# Fitting an antibody to ribosomal protein uL24

A tyrosine in a loop is the only aromatic residue of this site on large ribosomal subunit protein uL24 from Wolbachia pipientis wMel. Around it lie aliphatic, small polar and positively charged side chains. The binder is an antibody Fv, with VH and VL each numbered sequentially along the chain shown.

Target sequence: MSAKIKSGDDVIVLTGKDKGKIGKVIKVIARDAKKKVIVSGVNVHKRHTKPKAGSSGGILNKELAIDISNVATLDPKYKTPTRVGFKVIDGRKVRFAKVSGEVID

Starting design: VH: EVQLVESGGGLVQPGRSLRLSCAASGFTIDVFNMNWVRQAPGKGLEWVSGIFGFNGETSYADSVQGRFTISRDNGKNSLYLQMNSLRAEDTALYFCAKVGLSPDGIFAFDVWGQGTMVTVSS VL: QSELTQPRSVSGSPGQSVTISCTGSSSNVELLKFVHWYQQHPGKAPKLLISGNSNRPSGVPDRFSGSKSGNTASLTISGLQAEDEADYYCQSYDFKLKRTVFGTGTDVTVL

This is the structural model for those sequences.
């Protein structure tokens, strides 16, 4: 089954504190029950690292995963949220944005 | 809790100018496609102008092209309509409307204000 | 200039079904790609009833349904109730002209 959202895609956040933010998908996490995505600049949290030998620890900024249903693909022409379809071009299955018809791959 | 509140309507003479404002709350205006829609007394809805959230690109109905200017101030979370060279046919209730982010509702207006009345009369 | 044509008025008795058509120009069939419907009671702002031809936003009763066939979109109100007496508008987006287009509007009367 072909994935509708892949690493490197431009997506927009649909819900939550980051609603309306646009970012690139860093990683798709495909678990059986839930699919999640890590999106650049989205769901950024500060994390305290523990002290250990030779280090005092610190604070890091890290994007945490969000549910894949909380994002939509950006249409490459209109930059609006779009559903993703599939079509065959030159014997290859490719993704396209349903709003504009533009190929995403 | 998402709300749009229009203001700035009133009675003006033909040829004069008026600026409408729309204050948004519960969301950040610069993210969304925002629009002005008008309704003359006893008439239907007429789209006037829109501004895309992502790049600020604007569009206008033929009836207002060159006379009206849509803009936004992201710091005040507000949308504006500058109306120049007003004519009697511009008399209408002017609504501010927001396009949602749902991919199923592309360019649908999911939130409307209650409108501000503009009357152009001698 | 793009237009969406609706009947001026439609009426029905309580409990009946009424259907409102929204017809685009035959020269611009892409105009009906995504059709939305609004309800407007007197003195009130329009309210989104149907988006994307057939999707019902949260809070909209399931007696409201939308469909599309060819160059005509339709809004059906099944089980007509007194509070359904209002004006109804279809709306789409003209991707070529980058403009929003409203239908001419339909006055629904409950007899």
């Amino acid at each position: 089954m072909s994935a509708k959202i892949k690493s490197g895609d431009d997506v927009i956040v649909l819900t939550g504190k980051d609603k309306g933010k646009i970012g690139k998908v860093i990683k798709v996490i495909a678990r059986d029950a839930k699919k999640k995505v890590i999106v650049s600049g989205v769901n950024v949290h500060k994390r305290h690292t523990k002290p250990k030998a030779g280090s005092s620890g610190g604070i890091l900024n890290k994007e945490l995963a969000i549910d894949i249903s909380n994002v939509a693909t950006l249409d490459p022409k209109y930059k609006t949220p779009t559903r993703v379809g599939f079509k065959v071009i030159d014997g290859r299955k490719v993704r396209f944005a349903k709003v504009s018809g533009e190929v995403i791959d | 809790e998402v709300q749009l509140v229009e203001s700035g309507g009133g009675l003006v003479q033909p040829g004069r100018s008026l600026r409408l404002s729309c204050a948004a709350s519960g969301f950040t205006i610069d993210v969304f496609n925002m629009n002005w829609v008008r309704q003359a007394p006893g008439k239907g809805l007429e789209w006037v102008s829109g501004i895309f959230g992502f790049n600020g690109e604007t569009s206008y109905a033929d009836s207002v092209q060159g006379r009206f200017t849509i803009s936004r101030d992201n710091g005040k979370n507000s949308l504006y309509l500058q109306m120049n060279s007003l004519r009697a046919e511009d008399t209408a209730l002017y609504f501010c409307a927001k396009v949602g982010l749902s991919p199923d509702g592309i360019f649908a207006f999911d939130v409307w204000g209650q409108g501000t009345m503009v009357t152009v009369s001698s | 200039q793009s237009e969406l044509t609706q009947p001026r008025s439609v009426s029905g008795s309580p409990g009946q079904s009424v259907t409102i058509s929204c017809t685009g120009s035959s020269s611009n069939v892409e105009l009906l790609k995504f059709v939305h419907w609004y309800q407007q009671h007197p003195g009130k702002a329009p309210k989104l009833l149907i988006s994307g031809n057939s999707n019902r936003p949260s809070g909209v009763p399931d007696r409201f349904s939308g469909s599309k066939s060819g160059n005509t979109a339709s809004l059906t109100i099944s089980g007509l109730q007194a509070e359904d007496e209002a004006d109804y508008y279809c709306q789409s987006y003209d991707f070529k002209l980058k403009r929003t287009v409203f239908g001419t509007g339909t006055d629904v009367t409950v007899l």

All structures and outcomes here are predicted by computation, and none has been measured.

## Both chains around target G20 and V99

Problem: What happens when VH F54A in CDR-H2 is combined with VH I106P in CDR-H3?

Solution: This variant far outperforms the start in silico, and both substitutions are carried forward. VH A54 still meets target K79 and VH P106 still meets target V99, while VH F107 and VL Y93 gain contact with target Y78. Proline may stiffen CDR-H3 in a useful shape, but this variant cannot separate the two substitutions.

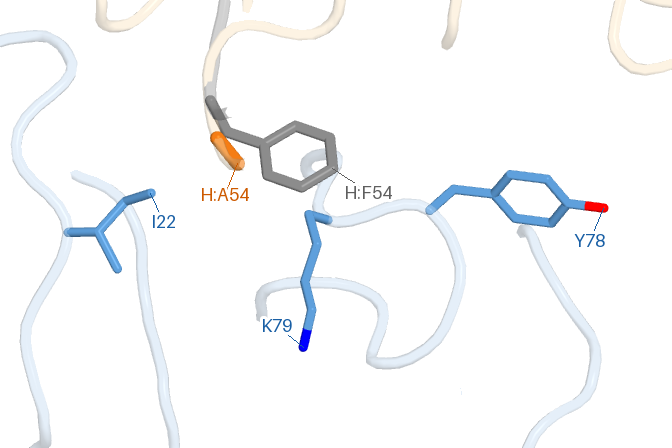
VH F54A, with the old side chain gray, the new one orange, and target I22, Y78 and K79 blue. Here and below, any dashes link polar atoms that lie close in one sampled model; the text counts only contacts that most of the models share.

Problem: How about VH V31S in CDR-H1 with VL N53V in CDR-L2?

Solution: The pair roughly ties with the best design so far and is not kept. Serine lies against target G20 as valine did, and VL position 53 has no stable contact either way. New contacts from VH F32 to target G20 and VL K98 to target Y78 bring no evident benefit.

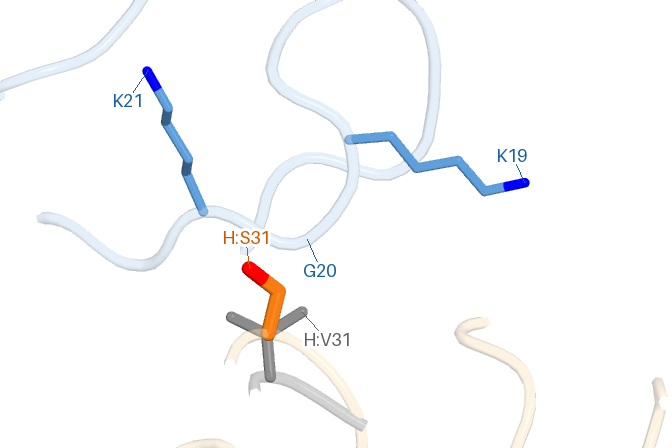
VH V31S beside target K19, G20 and K21.

Problem: What does VL F34V do in CDR-L1?

Solution: It underperforms by a wide margin in silico and is dropped. The phenylalanine rested on target V99, which valine no longer holds. VL K33 also loses its hydrogen bonds to the backbone of target K98 and V99, suggesting that the ring both covers a nonpolar patch and positions its neighbour.

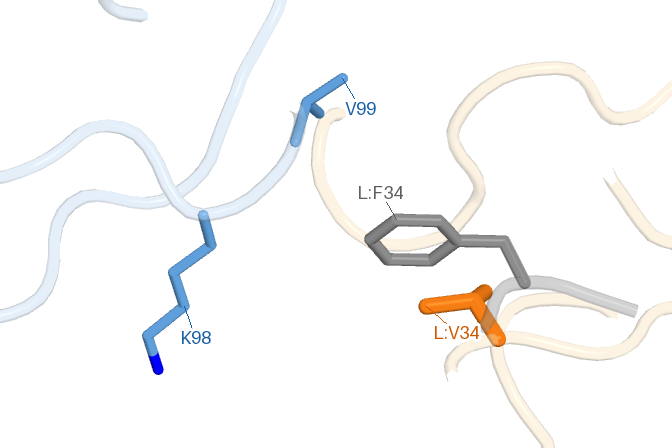
VL F34V with target K98 and V99.

Problem: Suppose CDR-H1 gains a ring through VH N33Y?

Solution: The variant slightly underperforms in silico and is set aside. Asparagine grazed target T80, whereas tyrosine finds no lasting partner. Elsewhere, VH V31 reaches target I22, and target Y78 trades its contact with VL Y93 for a backbone hydrogen bond with VL F95. These mixed shifts offer no clear cause.

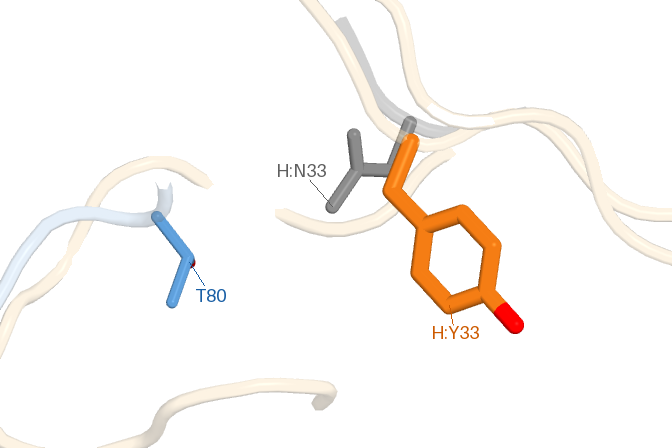
VH N33Y near target T80.

Problem: How does VH L101Y fare in CDR-H3?

Solution: In silico it heavily underperforms the best design so far, so leucine stays. Leucine sits among target L14, K19 and P81. Tyrosine keeps target K19 but exchanges the others for I12 and G20. A branched aliphatic side chain probably bridges these target loops better than a long ring with a polar tip.

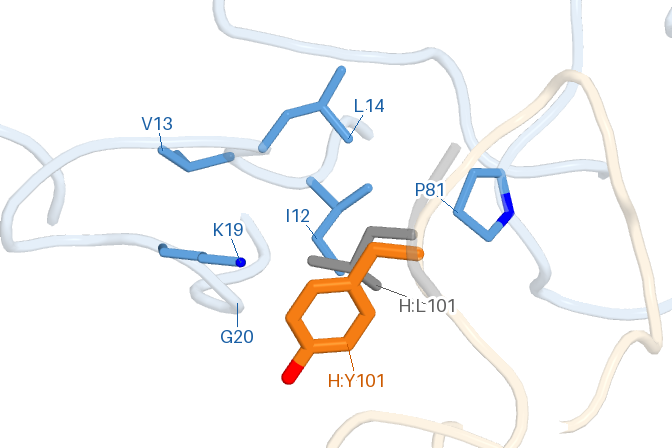
VH L101Y among target I12, L14, K19, G20 and P81.

## The VL rim and CDR-H1

Problem: What follows from moving a side-chain branch with VL L32I in CDR-L1?

Solution: Computed performance is essentially unchanged, and leucine remains. Neither isomer engages the target consistently, which may explain the indifference.

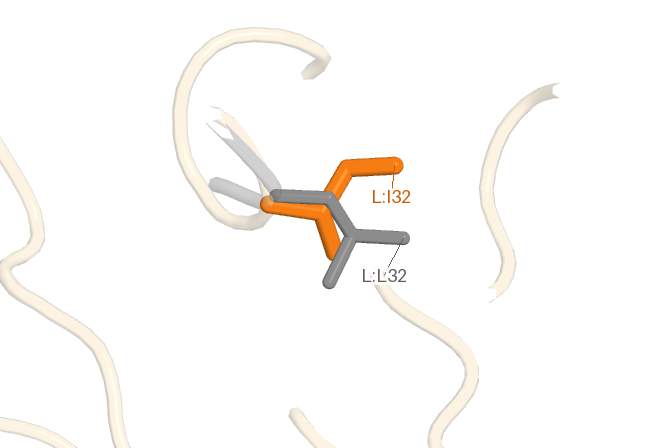
VL L32I, with no target residue near enough to draw.

Problem: What about lengthening a CDR-H1 side chain with VH V31L?

Solution: This outperforms the best design so far in silico and takes its place. Leucine keeps valine's contact with target G20 and extends to K21. VH F32 also settles on target G20, although VH F107 leaves target Y78. The larger nonpolar surface may suit glycine, which has no side chain to shield its backbone.

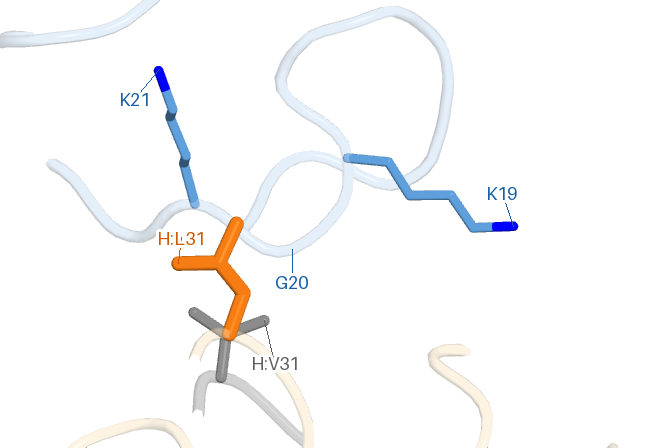
VH V31L alongside target K19, G20 and K21.

Problem: What comes of removing a charge with VL K96S in CDR-L3?

Solution: The variant draws level in silico and is not adopted. Neither lysine nor serine makes a persistent target contact, so this charge seems to matter little.

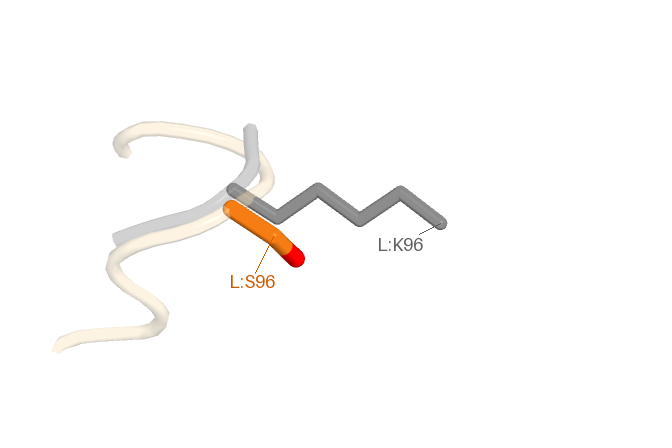
VL K96S, without any target residue in drawing range.

## The loops facing target K19 to I22 and Y78 to R83

Problem: How do VH P103E in CDR-H3 and VL F95I in CDR-L3 fare together?

Solution: They underperform in silico, and neither is kept. Glutamate retains proline's contacts with target A72, P81 and R83 but loses T82, and forms no salt bridge with the arginine. Isoleucine stays on target Y78 while exchanging V99 for K77, and VL K33 loses its hydrogen bond to target K98. Either substitution could be responsible.

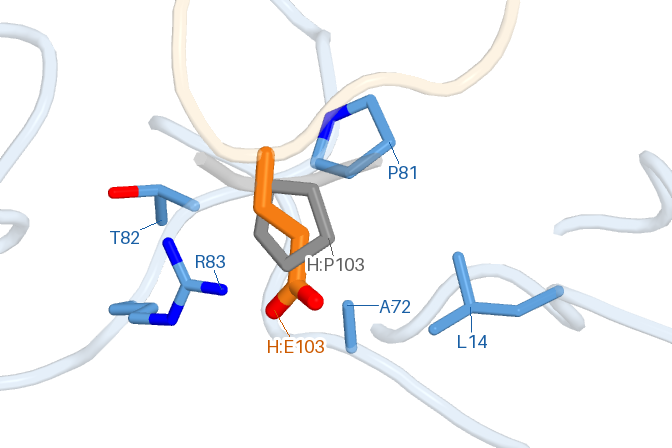
VH P103E with target A72, P81, T82 and R83.

Problem: What if VH A54F restores the original CDR-H2 ring?

Solution: The result is about even in silico, so alanine stays. Phenylalanine leans on target Y78 and K79, where alanine only brushed I22 and K79, but VH F32 slips off target G20. Since this reversal costs so little, VH I106P probably supplied most of the first variant's gain.

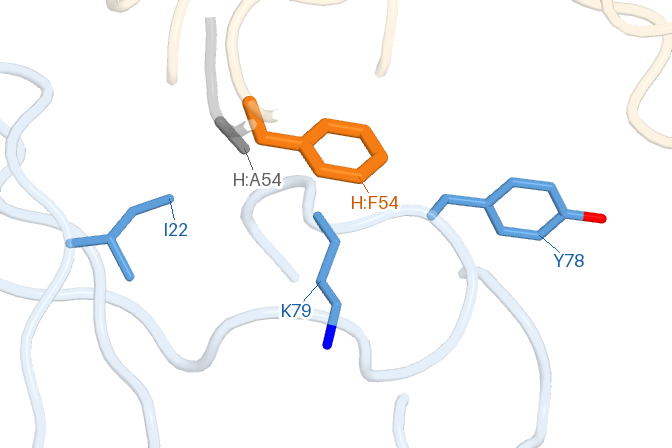
VH A54F near target I22, Y78 and K79.

Problem: What does adding a hydroxyl through VH F32Y do in CDR-H1?

Solution: It roughly matches the best design so far and is not retained. Tyrosine only skims target K19 and G20, which phenylalanine pressed against. New contacts from VH P103 to target L14 and VH F107 to target Y78 may compensate.

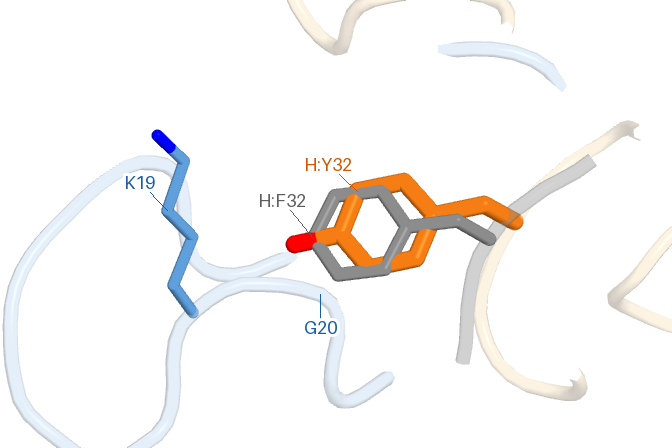
VH F32Y beside target K19 and G20.

Problem: And if VH F32Y comes with VH L31D?

Solution: The combination underperforms in silico and is discarded. Both new residues touch target G20, but VH position 31 loses target K21 and VH position 32 loses target K19. Because the tyrosine alone was neutral, aspartate is the likelier cause. Even near lysines, a short charged side chain may cost too much to strip of water.

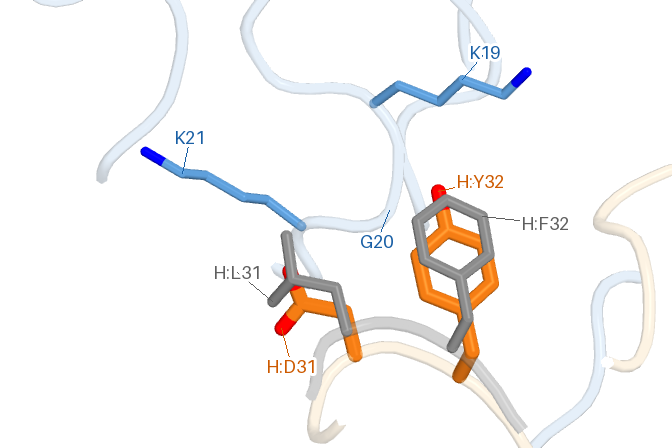
VH L31D and VH F32Y with target K19, G20 and K21.

Problem: What happens when VH F107N exchanges a CDR-H3 ring for an amide?

Solution: Asparagine underperforms in silico, and phenylalanine stays. The ring's contact with target T80 disappears, while VH L101 leaves target P81, VH P106 leaves target V99 and VH F32 leaves target G20. The ring appears to support packing well beyond its own contact.

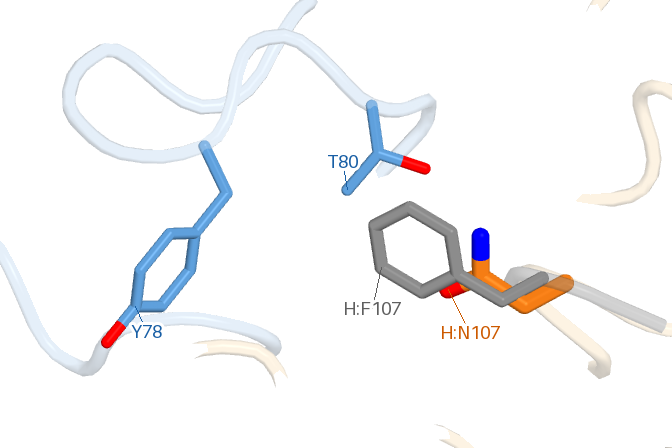
VH F107N near target Y78 and T80.

Problem: How does CDR-H2 respond to VH A54Y?

Solution: By a slight margin, the variant outperforms the best design so far in silico and replaces it. Tyrosine rests against target I22 and K79, which alanine scarcely reached. Phenylalanine met target Y78 and K79 without benefit, so the small gain may reflect the hydroxyl or the ring's placement toward target I22 more than bulk.

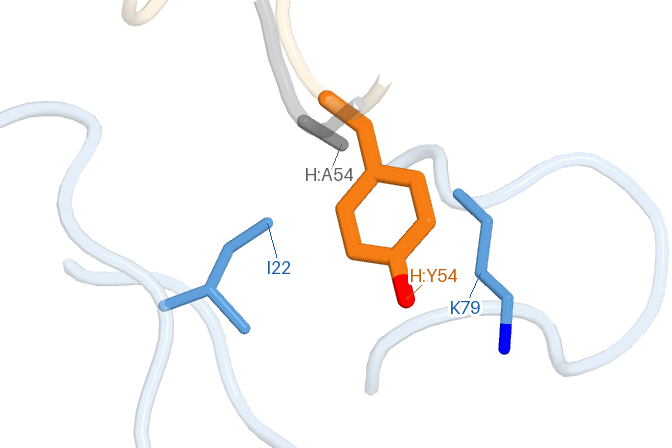
VH A54Y with target I22 and K79.

Problem: What about an uncharged polar side chain in CDR-H1, through VH L31Q?

Solution: In silico it underperforms, and leucine is retained. Glutamine touches target G20 and K21, whereas leucine in this background touches only G20. Reaching target K21 therefore does not explain leucine's advantage, and its combination of size and nonpolar character is a more plausible reason.

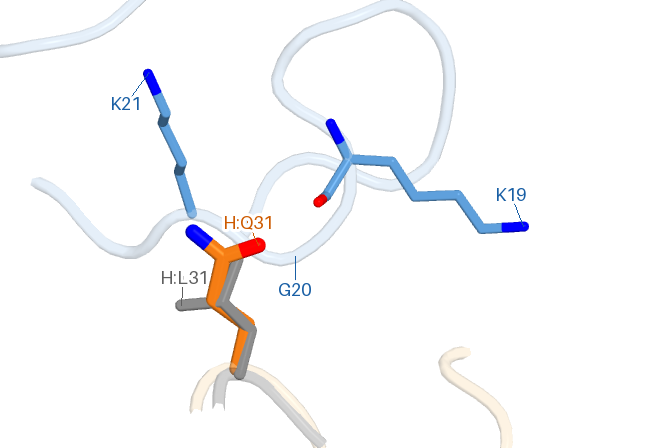
VH L31Q beside target K19, G20 and K21.

Problem: What is the effect of VH P103L in CDR-H3?

Solution: Leucine underperforms proline in silico and is not kept. Both contact target A72, P81, T82 and R83, so those partners do not explain the difference. Proline's backbone constraint may matter, and VL K98 now approaches target K77, where like charges could repel.

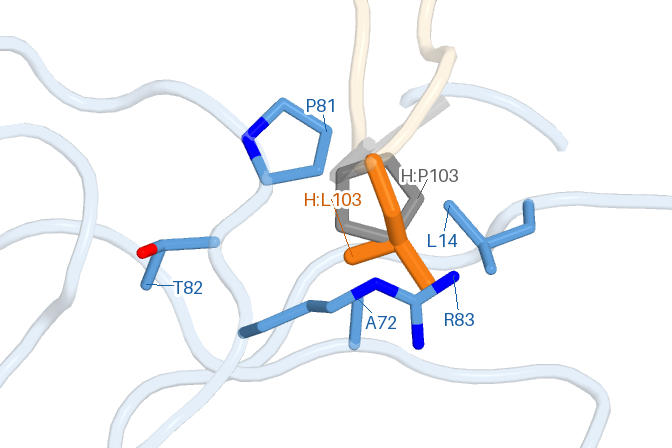
VH P103L among target A72, P81, T82 and R83.

## The interface as a whole

The best design overall carries VH V31L, F54Y and I106P, and it far outperforms the start in silico, with a confidently predicted interface.

Final design: VH: EVQLVESGGGLVQPGRSLRLSCAASGFTIDLFNMNWVRQAPGKGLEWVSGIFGYNGETSYADSVQGRFTISRDNGKNSLYLQMNSLRAEDTALYFCAKVGLSPDGPFAFDVWGQGTMVTVSS VL: QSELTQPRSVSGSPGQSVTISCTGSSSNVELLKFVHWYQQHPGKAPKLLISGNSNRPSGVPDRFSGSKSGNTASLTISGLQAEDEADYYCQSYDFKLKRTVFGTGTDVTVL

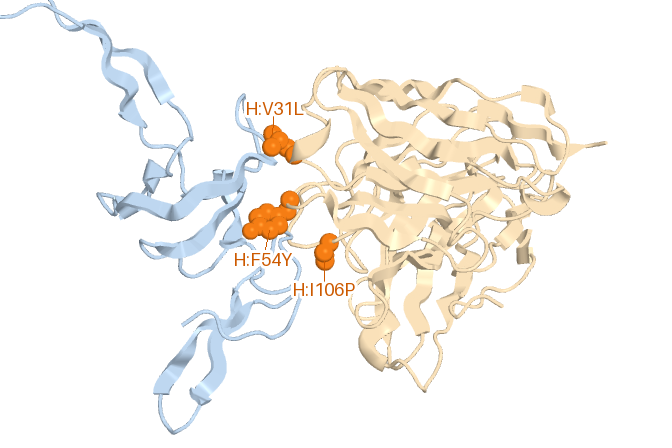
The final complex, with the target pale blue, the binder pale orange, and side chains that differ from the start as orange spheres.

What does this target want? The predictions favor a largely nonpolar CDR-H3, with VH L101 between target L14, K19 and P81, and the VH F107 ring on target T80. They favor prolines at VH 103, against target P81 to R83, and probably VH 106, against target V99. VH D104 forms a modelled salt bridge with target R83, though no variant tests it.

In VL, the predictions favor the F34 ring on target V99, beside VL K33 and its hydrogen bonds to the target backbone. VL F95 covers target Y78 and V99, but its contribution is never isolated. Near target G20 and I22, they prefer leucine at VH 31 and, slightly, tyrosine at VH 54.

They disfavor shrinking VL F34 or putting tyrosine at VH 101 most strongly, followed by asparagine at VH 107, replacing VH P103, and aspartate or glutamine at VH 31. Although the site is rich in positive charge, neither variant with an added acid helps, and the predictions lean toward closely fitting nonpolar side chains.